# Designing a minibinder against Nocardia PilT

The target was the twitching motility protein PilT from Nocardia, possibly a single domain of it.

Target sequence: MNPAALSGVVLDLAAVRGWCRRDPYPHAIAWATVESGNTLIVPATVLTAARAQVPSDQLDILAALIDMPHTLVPTLDRRSAADVGARLVGVDDADPLLSAAHAVHEGISRRWHVLTARPMVLLGINSDVLTDTLP

Starting 75-residue minibinder: DEIIFEFDDDVHVVVYDVTNATIYVFLDEDGDILLIVVVRPDRTAYFFTDGDDMYLLTVDRDGNVIRFYRIKLRN

Here is the predicted structure of the unmutated complex.
Amino acid sequence: MNPAALSGVVLDLAAVRGWCRRDPYPHAIAWATVESGNTLIVPATVLTAARAQVPSDQLDILAALIDMPHTLVPTLDRRSAADVGARLVGVDDADPLLSAAHAVHEGISRRWHVLTARPMVLLGINSDVLTDTLP
Amino acid sequence: DEIIFEFDDDVHVVVYDVTNATIYVFLDEDGDILLIVVVRPDRTAYFFTDGDDMYLLTVDRDGNVIRFYRIKLRN
């Protein structure tokens, strides 16, 4: 009946930005997920980056994504922040990868696909991550 | 009752096959989304906008409405 707690999709920054632009695939996936009663994960670091980058005329559609009843915005606490950071040890320029690493963490933790434009970047962070590639 | 969507312009359709669904995205000539249809074995869902509101309507194989969901865009 309602498998939302057991299934979902993680949206990385490119997916959230695509949603805000009303790109066909992010909307198709998000609405199919909502229709099924499944969960959308917008990691808090992804939301932070999206709020910084999304034009003001797209803030209403961003809010609509976040306010859906099955959307969760997981934060980084002390333990999860360390776990996410550990995946980037040895990376030359880790700062631009922080939201990607958070999305990978959420996907791995739940065994859910991460909707992304950069599947190879995510696989470099954790080779076990499941990805769904934006077209 | 039937569900009727009318479009003023030429329409482009993009089709995505995903697990347990086929998703049809109807676009106008500018690439803006007019309608999304999610077809599953047991039901079909329609996503559309009317004014500033977004709607999700799900019907079963018999045409019964089993879900109606309205999302208000914040201004």

Every structure and binding outcome here was predicted by computer, and none was measured.

## The edge facing target Glu35

The first variant of the binder, Val38Ala/Arg40His/Leu56Phe, was predicted to be strongly deleterious compared with the starting design, which served as the reference. Binder Arg40 had formed a salt bridge with target Glu35 and hydrogen bonds to Ser36 and the Ala32 backbone, whereas histidine reached only Glu35. Alanine gave up Val38's packing on target Ala32. These losses probably outweighed the contact Phe56 added with target Trp31.

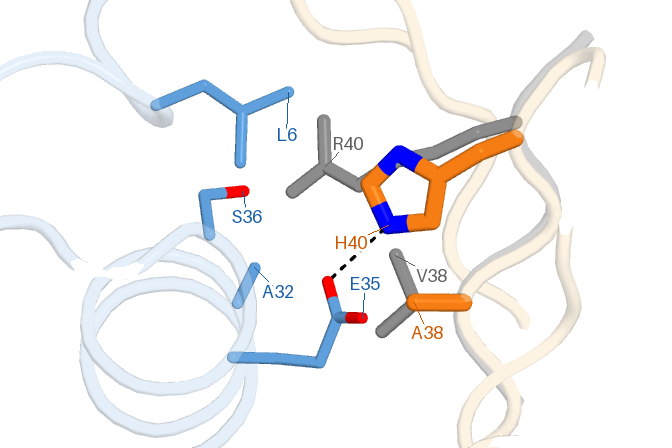
Binder changes Arg40His and Val38Ala near target Ala32, Glu35 and Ser36, with old side chains gray, new ones orange and target residues blue. Each close-up shows one of several predicted models, with close polar atoms joined by dashes; the description keeps to bonds found in a majority of the models.

For Leu27Phe/Arg43Glu/Thr58Ile, the predicted effect was sharply negative. The complex could not be modelled with confidence, so the new contacts were unknown. In the reference, binder Leu27 lay against target Pro24, and Arg43 formed a second salt bridge with target Glu35. Replacing that arginine with an acid could have turned attraction into repulsion, although either accompanying change might also have contributed.

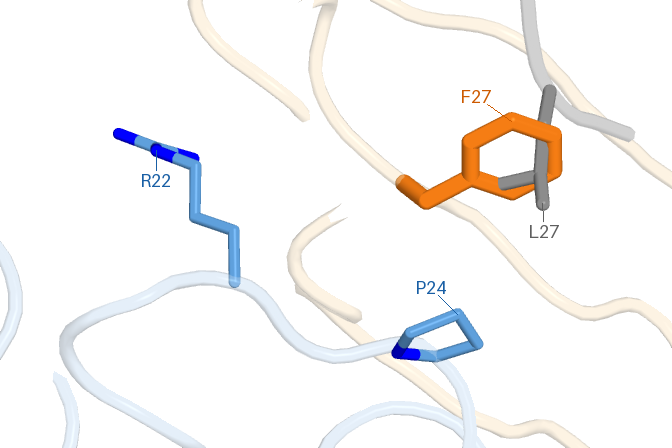
Binder Leu27Phe, overlaid on the reference pose, near target Arg22 and Pro24.

Ala21Arg/Arg40His/Arg67Ser was predicted to be very harmful. The new binder Arg21 touched target Ala32 and hydrogen-bonded to Ser36, but His40 again engaged only Glu35. Serine lost the hydrogen bonds from binder Arg67 to the backbone of target Val34 and Glu35, and binder Tyr69 left target Pro69. One added arginine apparently could not make up for the two removed.

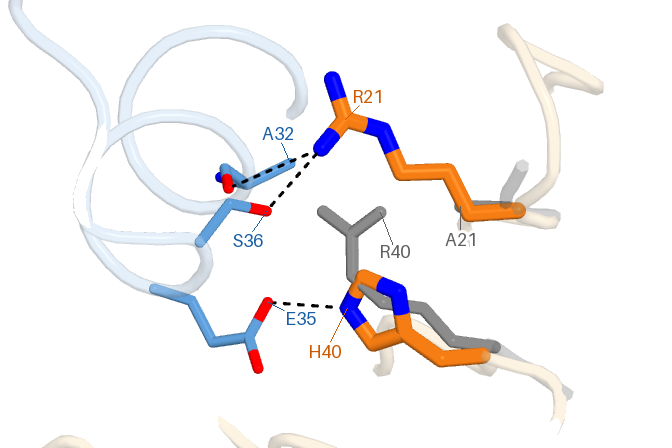
Binder Arg40His and Ala21Arg beside target Ala32, Glu35 and Ser36.

Arg43His/Tyr69Lys was predicted to be neutral, and the reference stayed unchanged. Binder His43 still packed against target Glu35, with a hydrogen bond replacing the salt bridge, while Lys69 lost the tyrosine's contact with target Pro69. Some packing disappeared elsewhere, but binder Leu73 and Arg74 gained contacts around target Asp67. A polar partner for Glu35 may have been enough at position 43.

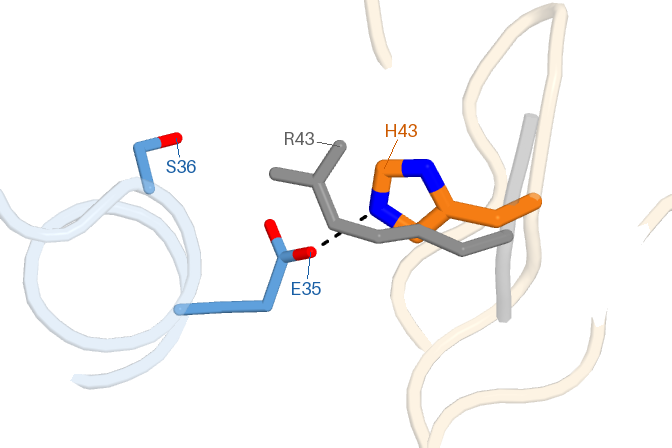
Binder Arg43His next to target Glu35 and Ser36.

## The binder's loops and central strands

Ile33Arg/Leu73Trp was predicted to be severely damaging. No reliable binding arrangement emerged. Both original residues sat in binder loops, Ile33 against target His27 and Leu73 against target Ile61. A charged arginine and a bulky tryptophan may have been poor substitutes at these compact hydrophobic contacts, but their effects could not be separated.

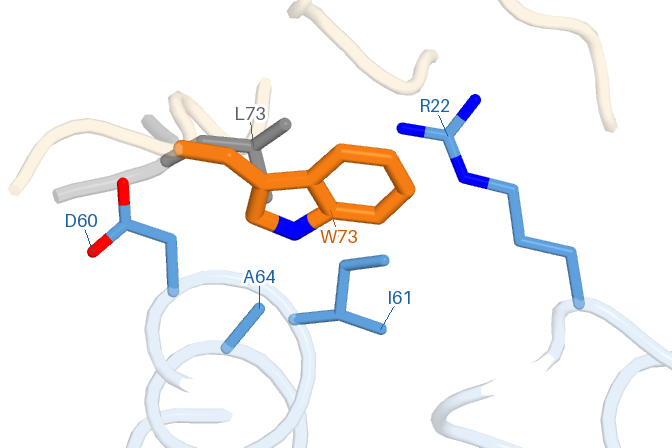
Binder Leu73Trp with target Arg22, Asp60, Ile61 and Ala64.

A large negative effect was predicted for Leu27Trp/Val38Met/Thr58Tyr. Its placement on the target was also uncertain. Binder Leu27 and Val38 had rested on target Pro24 and Ala32, respectively, and Thr58 had only grazed Glu35. All three replacements were larger, so crowding was plausible. Positions 27 and 58 had now been enlarged together twice, with the same result.

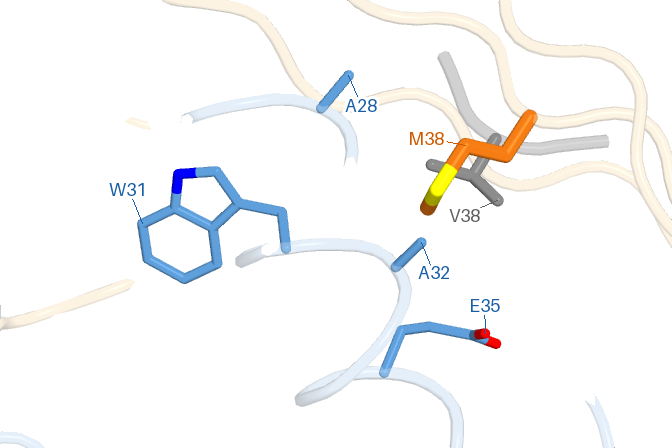
Binder Val38Met among target Ala28, Trp31, Ala32 and Glu35.

Phe47Tyr/Leu56Phe/Arg74Val was predicted to be deleterious, though less so than the preceding variant. Binder Tyr47 stayed on target Trp31, and Phe56 extended the leucine's packing from target Glu35 to Trp31 and Val34. Position 74 remained marginal to the interface, while binder Tyr69 gained a hydrogen bond to target His70. These added contacts did not explain the decline.

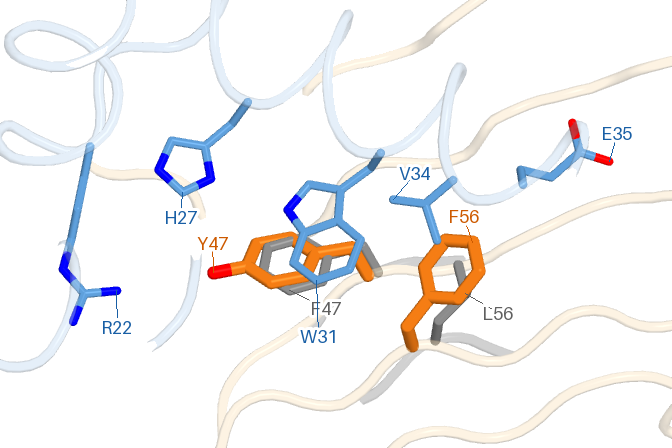
Binder Leu56Phe and Phe47Tyr with target Arg22, His27, Trp31, Val34 and Glu35.

With Arg43Glu/Thr58Ile/Arg67Lys, the predicted effect was strongly negative. The model gave no dependable pose. As before, an acid replaced a binder arginine paired with target Glu35, and isoleucine replaced the nearby threonine. Lysine preserved the charge at binder position 67, but it lacked the branched guanidinium group with which arginine can hydrogen-bond to two backbone carbonyls, here those of target Val34 and Glu35.

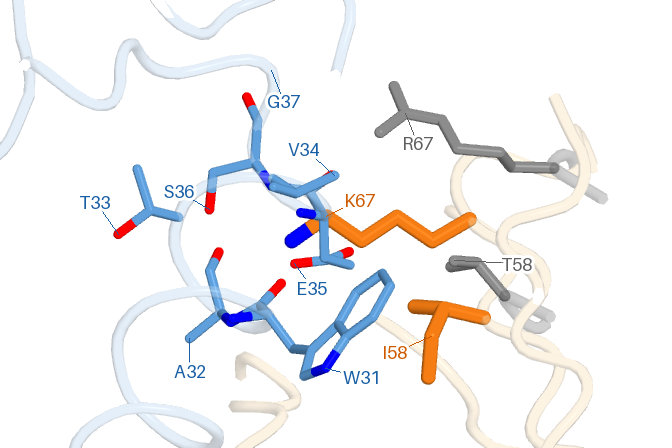
Binder Arg67Lys and Thr58Ile, overlaid on the reference pose, beside target residues Trp31 through Gly37.

Val25Ile/Arg40Gln was predicted to be highly damaging. Once more, the binder could not be placed with confidence. Its Val25 had made only glancing contact with target Pro24 and Ala28, whereas Arg40 had engaged three target residues. Glutamine, shorter and uncharged, could not supply the salt bridge to target Glu35. That was the likelier cause, although crowding by isoleucine remained possible.

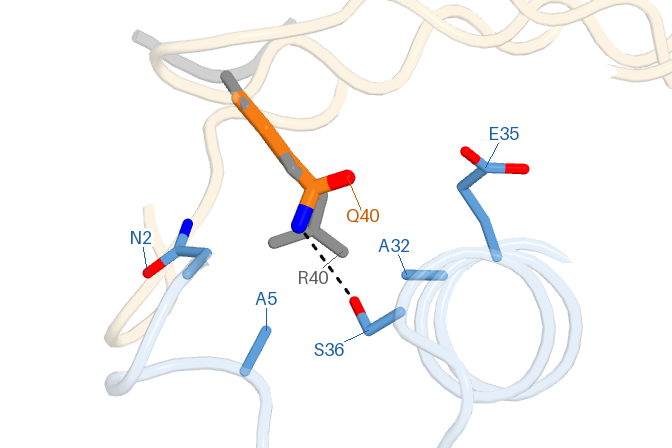
Binder Arg40Gln near target Ala32, Glu35 and Ser36.

## The flanks of the interface

Thr49Glu/Leu56Met was predicted to be beneficial, and it became the reference. Binder Thr49, on the fourth strand, had made no lasting target contact, but glutamate formed a salt bridge with target Arg22. Binder Ile33 also came to rest on that arginine, while Met56 packed on target Glu35 as leucine had. The new charge pair was the most evident explanation, though it was not tested alone.

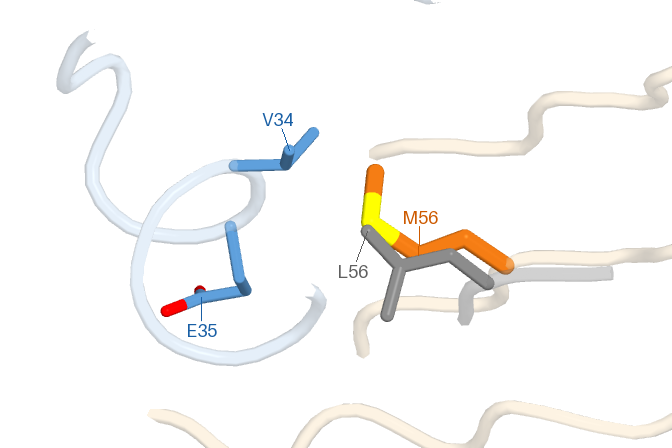
Binder Leu56Met beside target Val34 and Glu35.

Tyr16Val/Ile36Thr/Arg43Asn was predicted to be very harmful relative to this new reference. Binder Val16 kept the tyrosine's contacts with target Tyr25 and Ala28 but lost Pro24, which binder Val14 now touched. The smaller, more polar Thr36 no longer packed on target His27. Asn43 scarcely reached target Glu35, unlike the histidine tried earlier. Thinning three separate contacts probably accounted for the result.

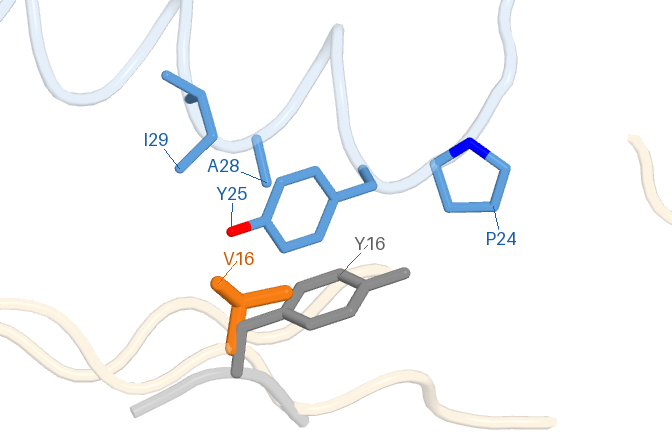
Binder Tyr16Val against target Pro24, Tyr25, Ala28 and Ile29.

Val18Ile/Tyr69Val was predicted to be tolerated but brought no gain, and neither change was kept. Binder Ile18 only brushed target Ile29 and Ala32, and Val69 lost the tyrosine's packing on target Pro69. The hydrogen bond from binder Arg40 to target Ser36 also vanished. Together with the earlier lysine variant, this suggested that the Pro69 contact was dispensable.

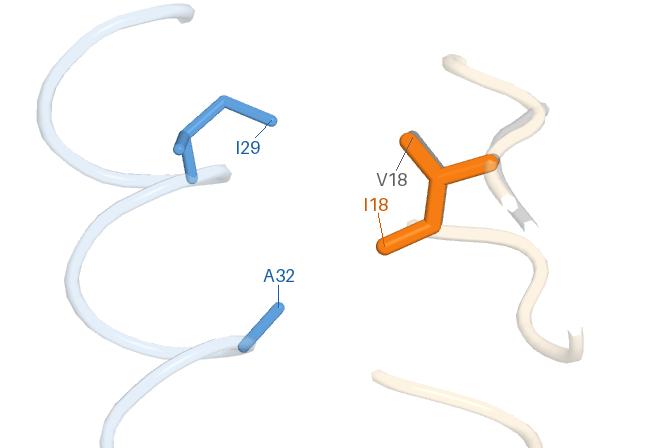
Binder Val18Ile near target Ile29 and Ala32.

## The surface over target Trp31

The predicted effect of Arg40Ala/Met54Phe/Met56Leu was negative. Alanine removed all of binder Arg40's target contacts. Phe54 retained the methionine's packing on target Trp19, Trp31 and Ile61 and added Ala64, while the restored Leu56 touched Trp31 and Glu35. Every replacement of Arg40 had now accompanied a decline. This one was milder, perhaps because the extra packing partly compensated.

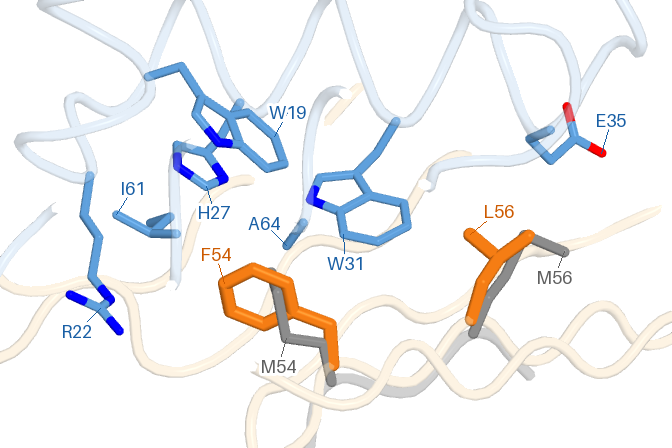
Binder Met54Phe and Met56Leu with target Trp19, Trp31, Glu35, Ile61 and Ala64.

Val38Ile/Leu57Ile was predicted to be advantageous, and both changes were carried into the reference. With one more carbon, binder Ile38 reached target Trp31 while keeping Ala32. Binder Met56 and Tyr69 also gained packing on Trp31, although Ile33 lost target Arg22. Position 57 had no stable target contact before or after, so position 38 was the likelier source. Given the alanine and methionine variants, a modestly larger branched side chain seemed to fit best there.

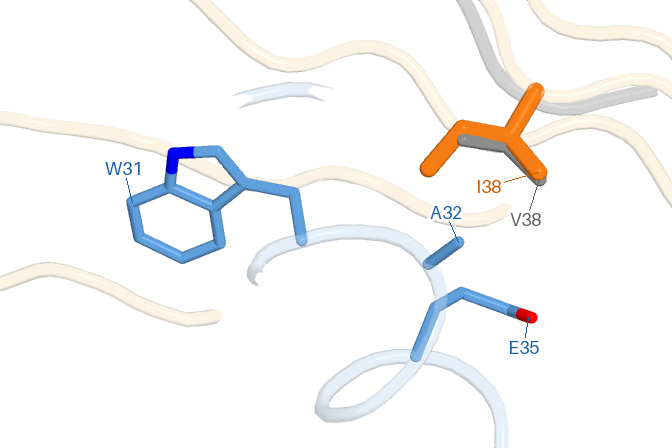
Binder Val38Ile beside target Trp31, Ala32 and Glu35.

Ile23Leu/Phe47Asn was predicted to be harmless, without improving on the reference, and was not retained. Binder Leu23 added target Ala32 to the existing contact with Ala28, and Asn47 still packed on target Trp31. Binder Ile33 and Ile36 gained contacts as Arg40 lost its bond to target Ser36. An aromatic ring therefore appeared unnecessary at binder position 47.

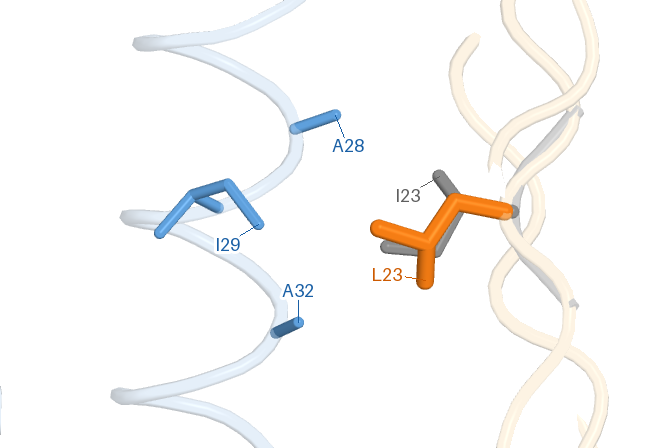
Binder Ile23Leu near target Ala28, Ile29 and Ala32.

For Phe47Val/Met54Glu/Arg74Lys, the predicted effect was positive, making it the new reference. Binder Met54 had packed on target Trp19, Trp31 and Ile61. Glutamate instead formed a salt bridge with target Arg22 and both packed against and hydrogen-bonded to His27 and Trp31. These partners could plausibly offset the cost of bringing a charge into the interface. Binder Val47 kept its Trp31 contact and may have left room for the glutamate, while Lys74 stayed peripheral. No variant isolated any one of these changes.

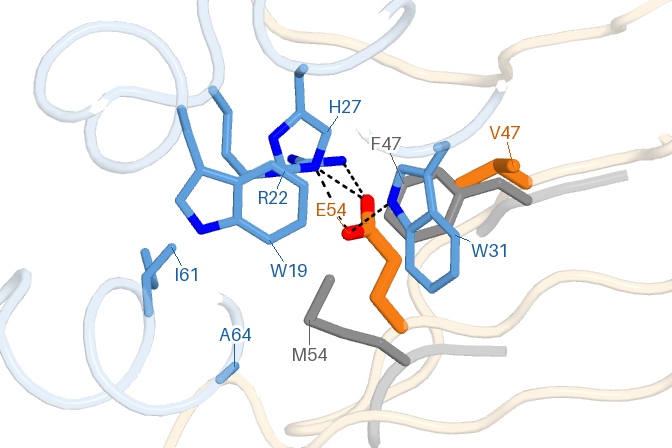
Binder Met54Glu and Phe47Val with target Trp19, Arg22, His27, Trp31, Ile61 and Ala64.

## What the target asks of a binder

That last variant was the best overall, with a confidently modelled interface and predicted binding far better than that of the starting design. It carried Val38Ile/Phe47Val/Thr49Glu/Met54Glu/Leu56Met/Leu57Ile/Arg74Lys.

Final sequence: DEIIFEFDDDVHVVVYDVTNATIYVFLDEDGDILLIVIVRPDRTAYVFEDGDDEYMITVDRDGNVIRFYRIKLKN

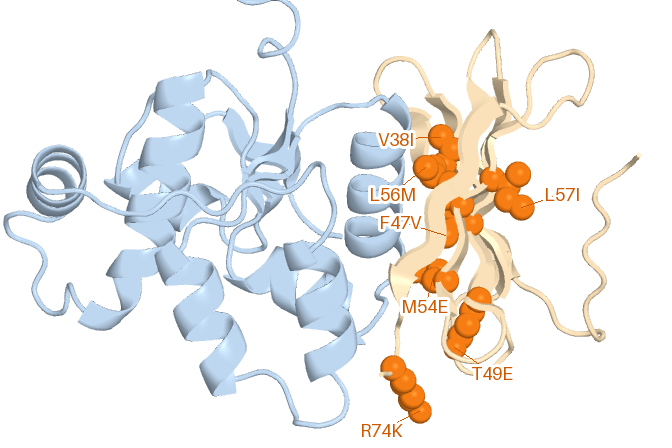
The final complex, with the target pale blue, the binder pale orange and side chains that differ from the start shown as orange spheres.

The predictions favored complementary charges on either side of a packed center. Around target Glu35, they favored arginine at binder positions 40 and 67, and arginine or possibly histidine at 43. Opposite target Arg22, they favored glutamates at binder positions 49 and 54, the latter also accepting hydrogen bonds from target His27 and Trp31.

Between these sites, the preferred design covered target Trp31 with medium-sized hydrophobic side chains: binder Ile38, Val47, Met56 and Ile71. Binder Tyr16, Leu27, Ile33 and Ile36 covered the target surface from Pro24 to Ala28, and Leu73 met target Ile61. Binder positions 47 and 69 appeared relatively permissive.

With the caveat that changes always came in groups, the predictions argued against replacing binder Arg40 or Arg67, placing an acid at 43, shrinking 16, 36 or 38, putting arginine at 33, or adding bulk at 27, 58 or 73. Phenylalanine at 56 also accompanied a decline both times, even though it touched more of the target.